Side-chain substitutions in a nanobody against a Mesorhizobium DUF982 protein

The target was a DUF982 domain-containing protein from Mesorhizobium. Its modelled binding site combined an exposed strand, a neighbouring helix and a loop near the C-terminus.

Target sequence: MQDQRFETPVRVALGKSGHTIYTVDRVAQAADILLNRWLASPGKKHTAARKACLSVLQRLGAVRHARKAFDEAAAEAGILVEHDPFG

Starting binder, a nanobody (VHH) of 121 residues: QVQLVESGGGVVQPGRSLRLSCAASGFISGIDMMGWYRQAPGKQRELVARIDLEDGTTNYADSVKGRFTISRDNSKNTMYLQMNSLKPEDTAVYYCAARKYEPLGIKVYYWGQGTQVTVSS

This is the structural model for those sequences.
Amino acid sequence: MQDQRFETPVRVALGKSGHTIYTVDRVAQAADILLNRWLASPGKKHTAARKACLSVLQRLGAVRHARKAFDEAAAEAGILVEHDPFG
Amino acid sequence: QVQLVESGGGVVQPGRSLRLSCAASGFISGIDMMGWYRQAPGKQRELVARIDLEDGTTNYADSVKGRFTISRDNSKNTMYLQMNSLKPEDTAVYYCAARKYEPLGIKVYYWGQGTQVTVSS
């Protein structure tokens, strides 16, 4: 039981000129993006999202809280995307 | 990691045809779906056509069915959109997009920079 899936995906625009869209639907994916793929300078919401994801991975936190924190980090960085390009 | 470059846009009269090309480069192995989107001024970007590269299934927006055809070269590096019977409503910037899966199952979408299509008298 380590699905740790978001209720709905969070989509973020990363990569050169924002031409790469990541669709994130699991806590481990969000953690990987926050740690290894984040191009913007980390802000307060980025730190909160890392902690929230770590708490879920340690089975101490709620998936819904990690999703909200990740969404807020993406919004803070201006990279949040609302649509799946392929439906 | 993957770059997509569109070409073939231009200014044409209603009823004419254009063929758009999308050249893919970089680490293109593992792309499992490609498509064309368009965005008119002041409107949201919309799906025009897509093709599943594994089984060949295609999907089209209702507004282009019967007029547009998505295809690919057997060389696997270029995807096309044949646009027949063009209308002024087809005026937009057309974008190529590709989907690839990254580690941990992350879906990653790559976009080109777009090519302008203008249909006017």

Residues were numbered sequentially along each chain, without an antibody numbering scheme. The binder's third hypervariable loop, CDR3, paired with the target strand from Thr20 to Thr23 and reached the helix around Gln29, while framework and CDR side chains gathered around target Pro85 and Phe86. All structures, and all judgements of whether binding rose, fell or held, came from computation rather than measurement. Each mutant was made from and compared with the best design so far, called the parent.

1. K107N replaced a CDR3 lysine that lay against target Thr23, shared a backbone hydrogen bond with it and formed a salt bridge with Asp84. Predicted binding after K107N was worse than that of the parent. The mutant could not be placed reliably on the target; the shorter, neutral asparagine may have given up the lysine's contacts without supplying others.

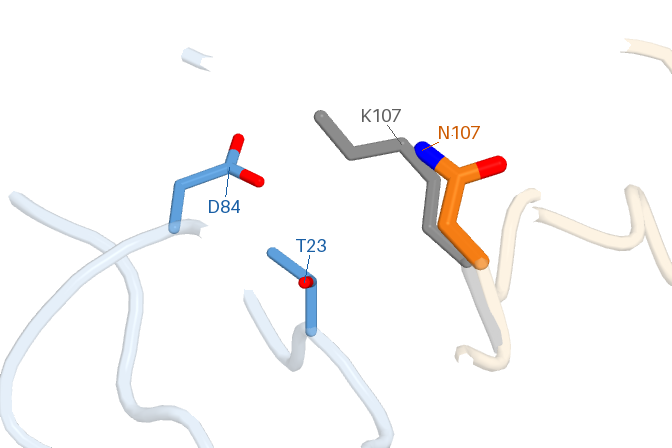
K107N beside target Thr23 and Asp84, with the old side chain gray, the new one orange and target residues blue. Throughout, dashed lines are the polar contacts of just the one model drawn; the text goes by what most predictions agree on, which may be fewer bonds.

2. Y109R changed a CDR3 tyrosine that touched target Ile21, Pro85 and Phe86 and hydrogen-bonded to Asp84. With Y109R in place, modelled binding was about the same, and the parent was kept. Arg109 retained a backbone bond to Ile21 and formed a salt bridge with Asp84, but binder Lys107 lost its own bridge to that residue and binder Arg99 left Phe86. The gains and losses probably cancelled.

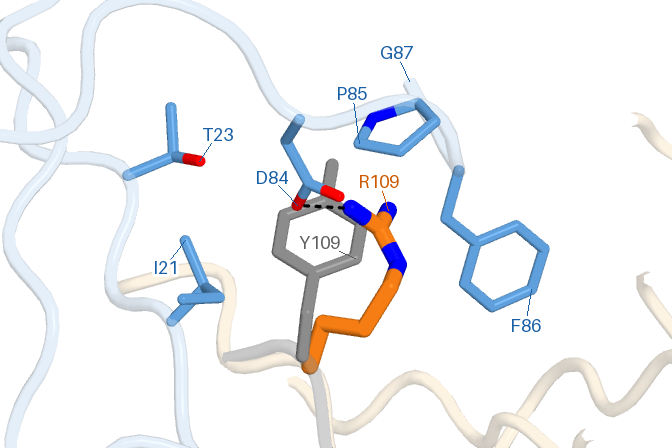
Y109R among target Ile21, Asp84, Pro85 and Phe86.

3. V108A trimmed a CDR3 valine that rested on target Tyr22. The prediction placed V108A above the parent, and the substitution was carried forward. Alanine still touched Tyr22, so the contacts did not explain the gain, although a methyl group may have fitted beside the ring more easily than a branched side chain.

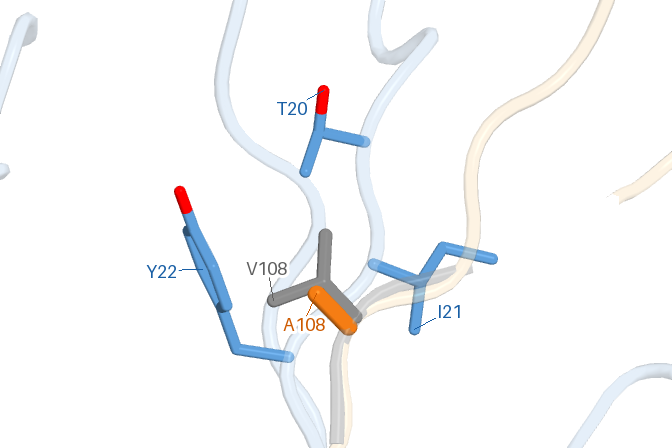
V108A beside target Thr20, Ile21 and Tyr22.

4. E102D shortened the CDR3 glutamate that formed a salt bridge with target Arg37. The computed interaction suffered greatly, and no dependable bound structure emerged. Because the charge was unchanged, the likely cause was aspartate's shorter reach or its effect on the shape of the loop.

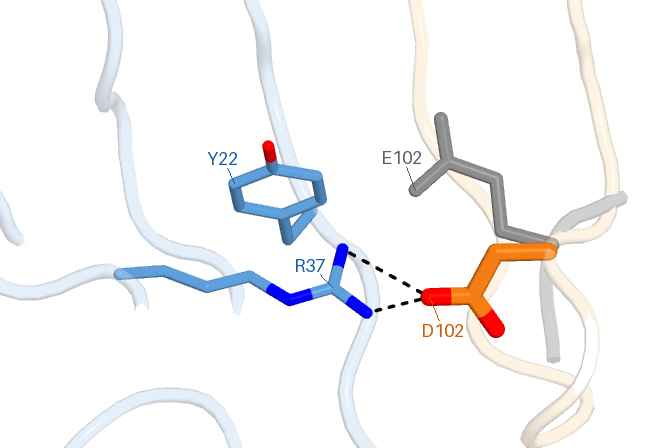
E102D near target Tyr22 and Arg37.

5. E102R+Y109L reversed the charge facing target Arg37 and put leucine in place of the tyrosine that met Ile21, Asp84, Pro85 and Phe86. Binding was predicted to be far worse than the parent's. The complex was poorly defined. Repulsion between the arginines was plausible, but could not be separated from the loss of the aromatic ring.

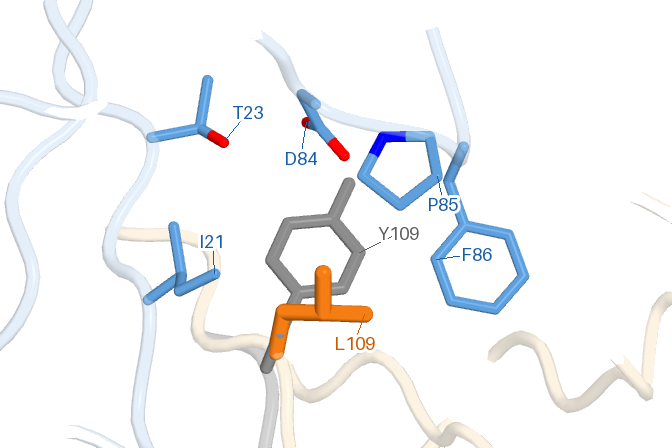
Y109L among target Ile21, Asp84, Pro85 and Phe86.

6. Y110K exchanged a CDR3 tyrosine that lay on target Thr20. With lysine in place, expected binding was about the same, and the parent stood. Lys110 hydrogen-bonded to Thr20, suggesting that a polar contact could make up for the ring's packing.

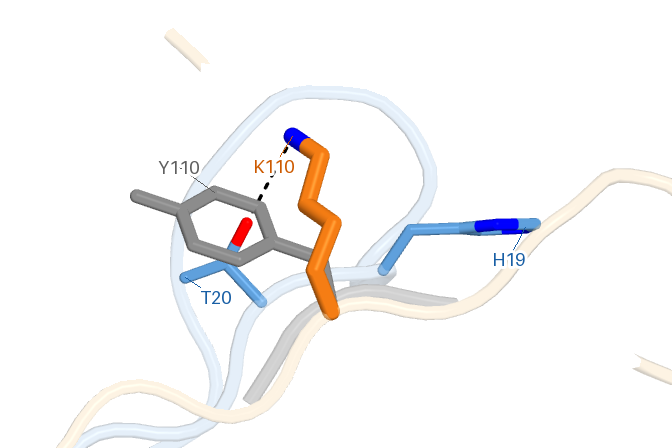
Y110K beside target His19 and Thr20.

7. L104Q+I106H made two hydrophobic CDR3 residues polar. Leu104 had rested on target Gln29 and Asp32, with a backbone hydrogen bond to Gln29, and Ile106 had sat among Tyr22, Gln29 and Ile33. The calculation put the mutant far below the parent. It found no convincing binding mode, perhaps because polar groups are costly to bury against the helix, though neither substitution could be singled out.

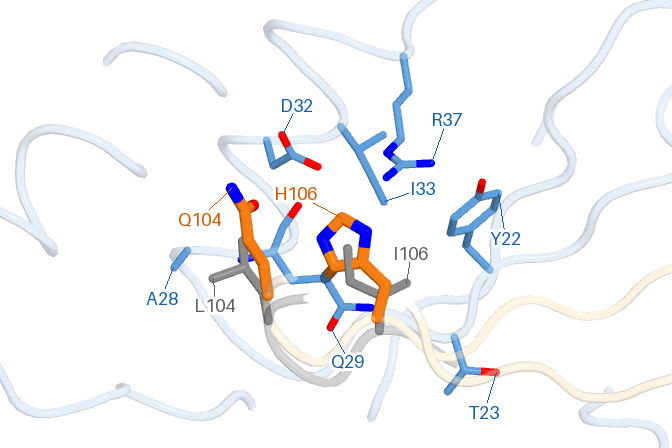
L104Q+I106H near target Tyr22, Gln29, Asp32 and Ile33.

8. L104F set an aromatic ring where leucine had met target Gln29 and Asp32. The predicted interaction suffered severely, leaving the binder's position uncertain. Hydrophobicity alone was apparently insufficient, and the larger, flat ring may have fitted the helix surface poorly.

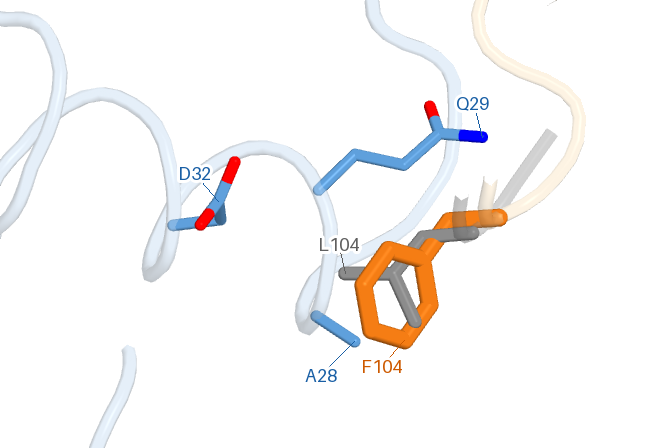
L104F beside target Ala28, Gln29 and Asp32.

9. Y110L replaced the tyrosine on target Thr20 with an aliphatic residue. Modelled binding after Y110L was worse than that of the parent. Leu110 only grazed target His19 and Thr20, and seemed to offer neither the broad face of tyrosine nor the hydrogen bond of lysine.

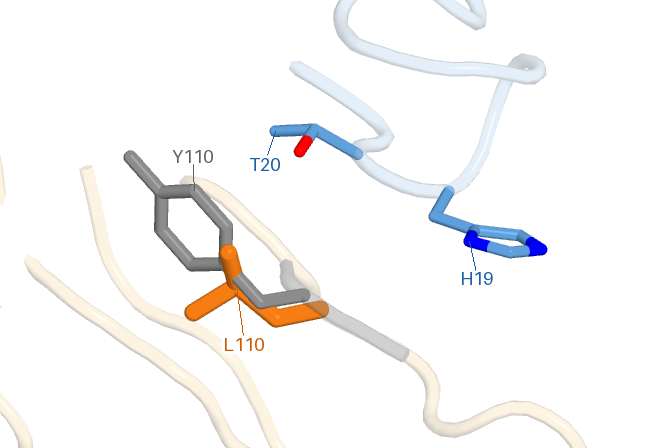
Y110L beside target His19 and Thr20.

10. G35K+A108M enlarged two small binder residues, Gly35 in CDR1, which just brushed target Phe86, and Ala108, which touched Tyr22. With both in place, computed binding was far weaker, and the arrangement of the complex was unresolved. Either long side chain could have crowded the interface, and the lysine may also have buried a charge.

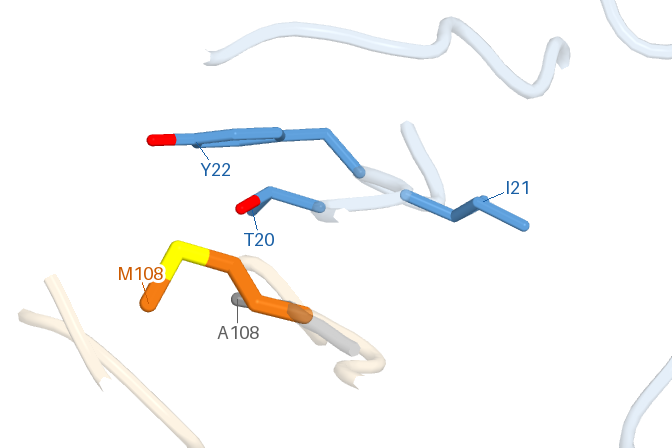
A108M beside target Thr20, Ile21 and Tyr22.

11. E54R+K107E reversed two charges. Glu54 in CDR2 had no lasting contact with the target, whereas Lys107 engaged Thr23 and Asp84. The prediction ranked the pair above the parent, and both were carried forward. Arg54 likewise made no persistent contact, while Glu107 kept the backbone pairing with Thr23 and added a side-chain hydrogen bond to it. Binder Gln113 gained contact with target His19, but Met33 and Arg99 withdrew from target Phe86, and Tyr109 stopped packing against Ile21. The new hydrogen bond may have helped, although this mutant alone could not assign the credit.

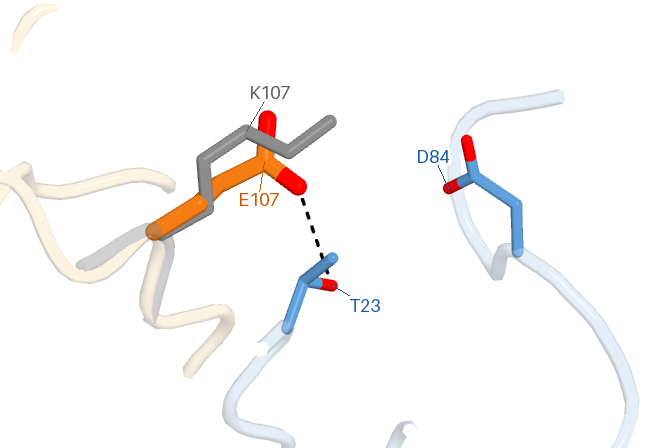
K107E beside target Thr23 and Asp84.

12. I106V+E107A shortened the isoleucine lying among target Tyr22, Gln29 and Ile33 and removed the carboxylate bonded to Thr23. The modelled interaction suffered greatly, with no trustworthy placement of the binder. Reduced packing, the missing hydrogen bond or both could have been responsible.

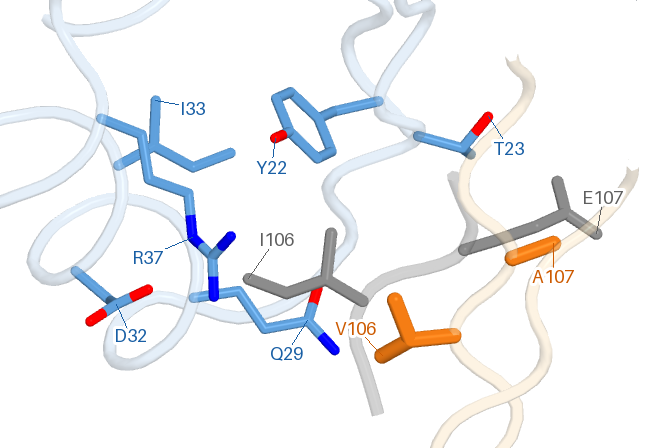
I106V+E107A near target Tyr22, Thr23, Gln29 and Ile33.

13. E102W put a bulky, neutral indole in place of the glutamate paired with target Arg37. Binding after E102W was expected to be far worse than the parent's. No clear complex was obtained. Together with E102D, this suggested that the position depended on glutamate's length as well as its charge.

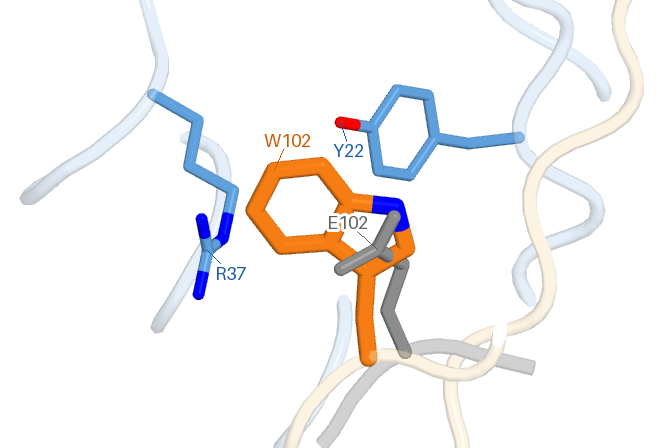
E102W near target Tyr22 and Arg37.

14. L104Y+I106Q altered the leucine on target Gln29 and Asp32 and the isoleucine beside Tyr22 and Ile33. With this pair in place, predicted binding was far weaker, and the contacts could not be established. A ring at 104 had already fared badly alone, so tyrosine may have been enough to cause the loss; glutamine's share remained unknown.

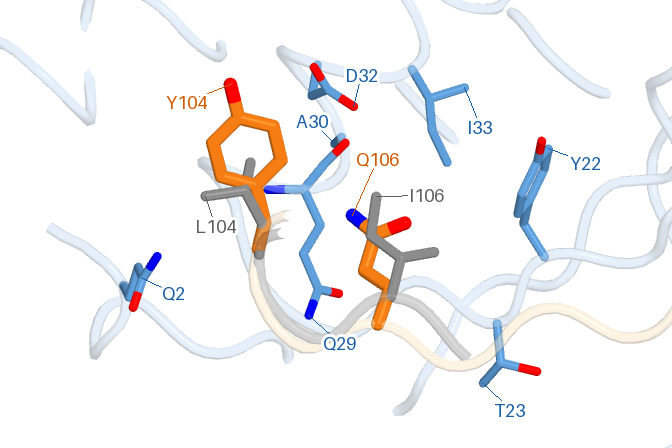
L104Y+I106Q near target Tyr22, Gln29, Asp32 and Ile33.

15. E107K restored lysine where glutamate hydrogen-bonded to target Thr23, leaving binder Arg54 in place. The calculation placed E107K below the parent. Lysine kept the backbone pairing and lay against Thr23, but made neither the side-chain hydrogen bond nor its earlier salt bridge with Asp84. Binder Met33, Leu47 and Arg99 gained contact with target Phe86 without making up the difference. This isolated a contribution from Glu107, possibly through a hydrogen bond that the shorter asparagine of mutant 1 could not match.

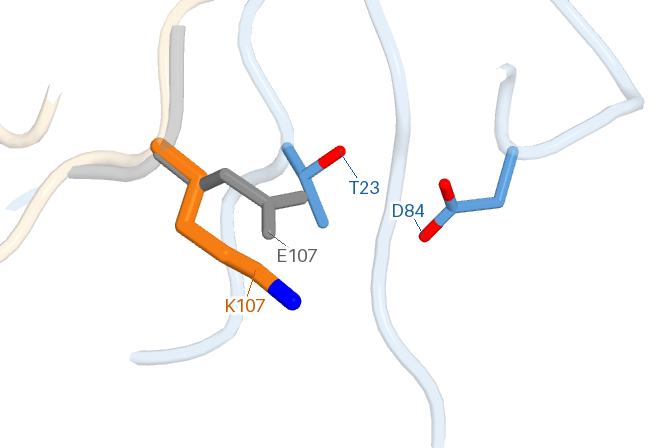
E107K beside target Thr23 and Asp84.

16. Y109F removed the hydroxyl from a tyrosine that, in this parent, touched target Pro85 and Phe86 but no longer bonded to Asp84. The computed interaction was essentially unaffected, and the parent was retained. Phe109 kept the backbone bond to target Ile21 and rested against Ile21 and Phe86, so the hydroxyl appeared dispensable.

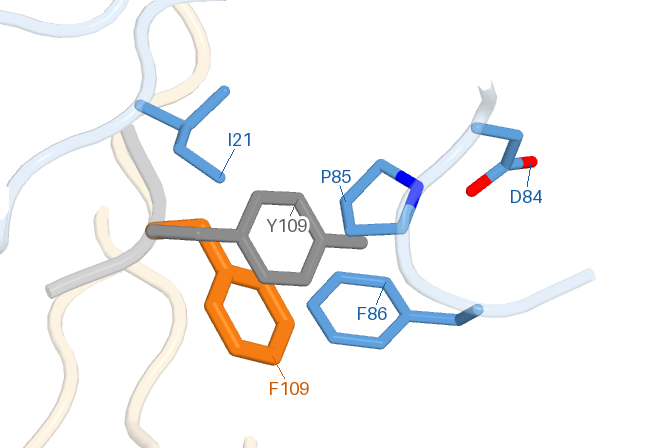
Y109F among target Ile21, Asp84, Pro85 and Phe86.

17. Y109H gave the same position, next to target Pro85 and Phe86, a smaller, polar ring. Predicted binding after Y109H was better than that of the parent, and the substitution was carried forward. His109 kept the backbone bond to Ile21, touched Asp84 and Phe86, and hydrogen-bonded to Asp84. Elsewhere in the binder, Tyr37 gained a hydrogen bond to the Phe86 backbone, Arg45 met Pro85, and Arg99 returned to Phe86. The compact imidazole may have engaged Asp84 while letting the target loop settle against these neighbours.

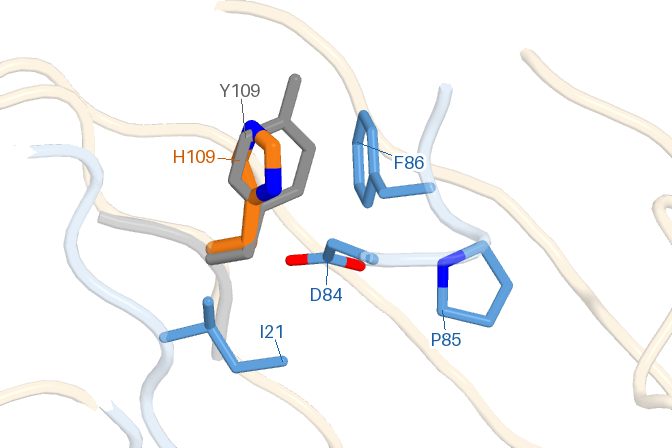
Y109H among target Ile21, Asp84, Pro85 and Phe86.

18. I106W enlarged the isoleucine seated among target Tyr22, Gln29 and Ile33. With tryptophan in place, modelled binding was far weaker than for the parent. The binder had no well-defined position, probably because the indole was too large for the space between strand and helix.

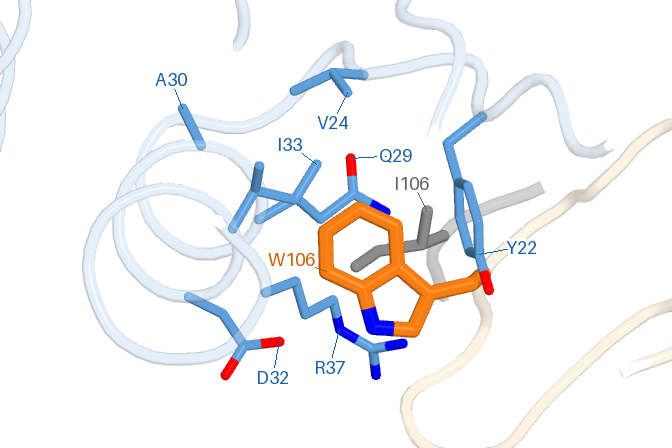
I106W near target Tyr22, Gln29 and Ile33.

The best design was mutant 17, which carried E54R+K107E+V108A+Y109H relative to the start. It was predicted to bind far better than the starting nanobody, with moderate confidence in the modelled interface.

Final sequence: QVQLVESGGGVVQPGRSLRLSCAASGFISGIDMMGWYRQAPGKQRELVARIDLRDGTTNYADSVKGRFTISRDNSKNTMYLQMNSLKPEDTAVYYCAARKYEPLGIEAHYWGQGTQVTVSS

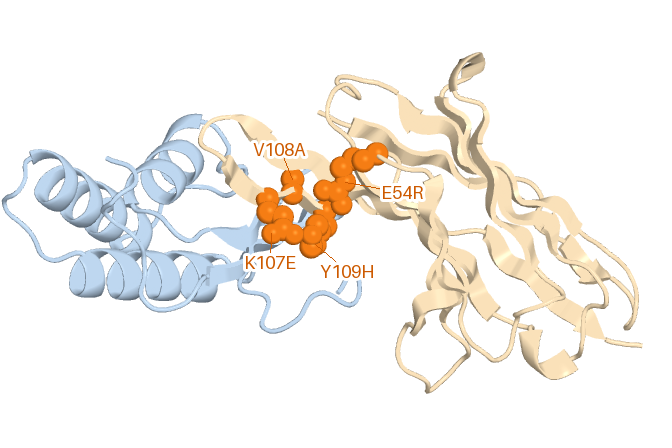
The whole final complex, with the target pale blue, the binder pale orange and the side chains that differ from the start as orange spheres.

The predictions favored a binder that ran alongside the target strand, with backbone hydrogen bonds from binder positions 107, 109 and 111 to target Thr23, Ile21 and His19. Along this stretch they preferred glutamate at 107, although its side-chain bond to Thr23 was absent from the final model, a small alanine at 108 against Tyr22, and histidine at 109 beside Asp84 and Phe86. Position 110 accepted tyrosine or lysine against Thr20, but did less well with leucine. Binder Met33, Tyr37, Arg45, Arg50, Ala97, Arg99 and Trp111 surrounded target Pro85 and Phe86, though none was varied, and Arg54 had no demonstrated role of its own.

Toward the helix, the predictions favored medium-sized aliphatic side chains, Leu104 on target Gln29 and Asp32 and Ile106 among Tyr22, Gln29 and Ile33. They also favored keeping Glu102, even though its salt bridge with target Arg37 did not appear in the final model. The changes they most clearly disfavored were aspartate or tryptophan at 102 and large rings at 104 or 106. Polar residues at 104 and 106, smaller ones at 106 and 107, and long ones at 35 and 108 also appeared best avoided, on the less direct evidence of paired substitutions.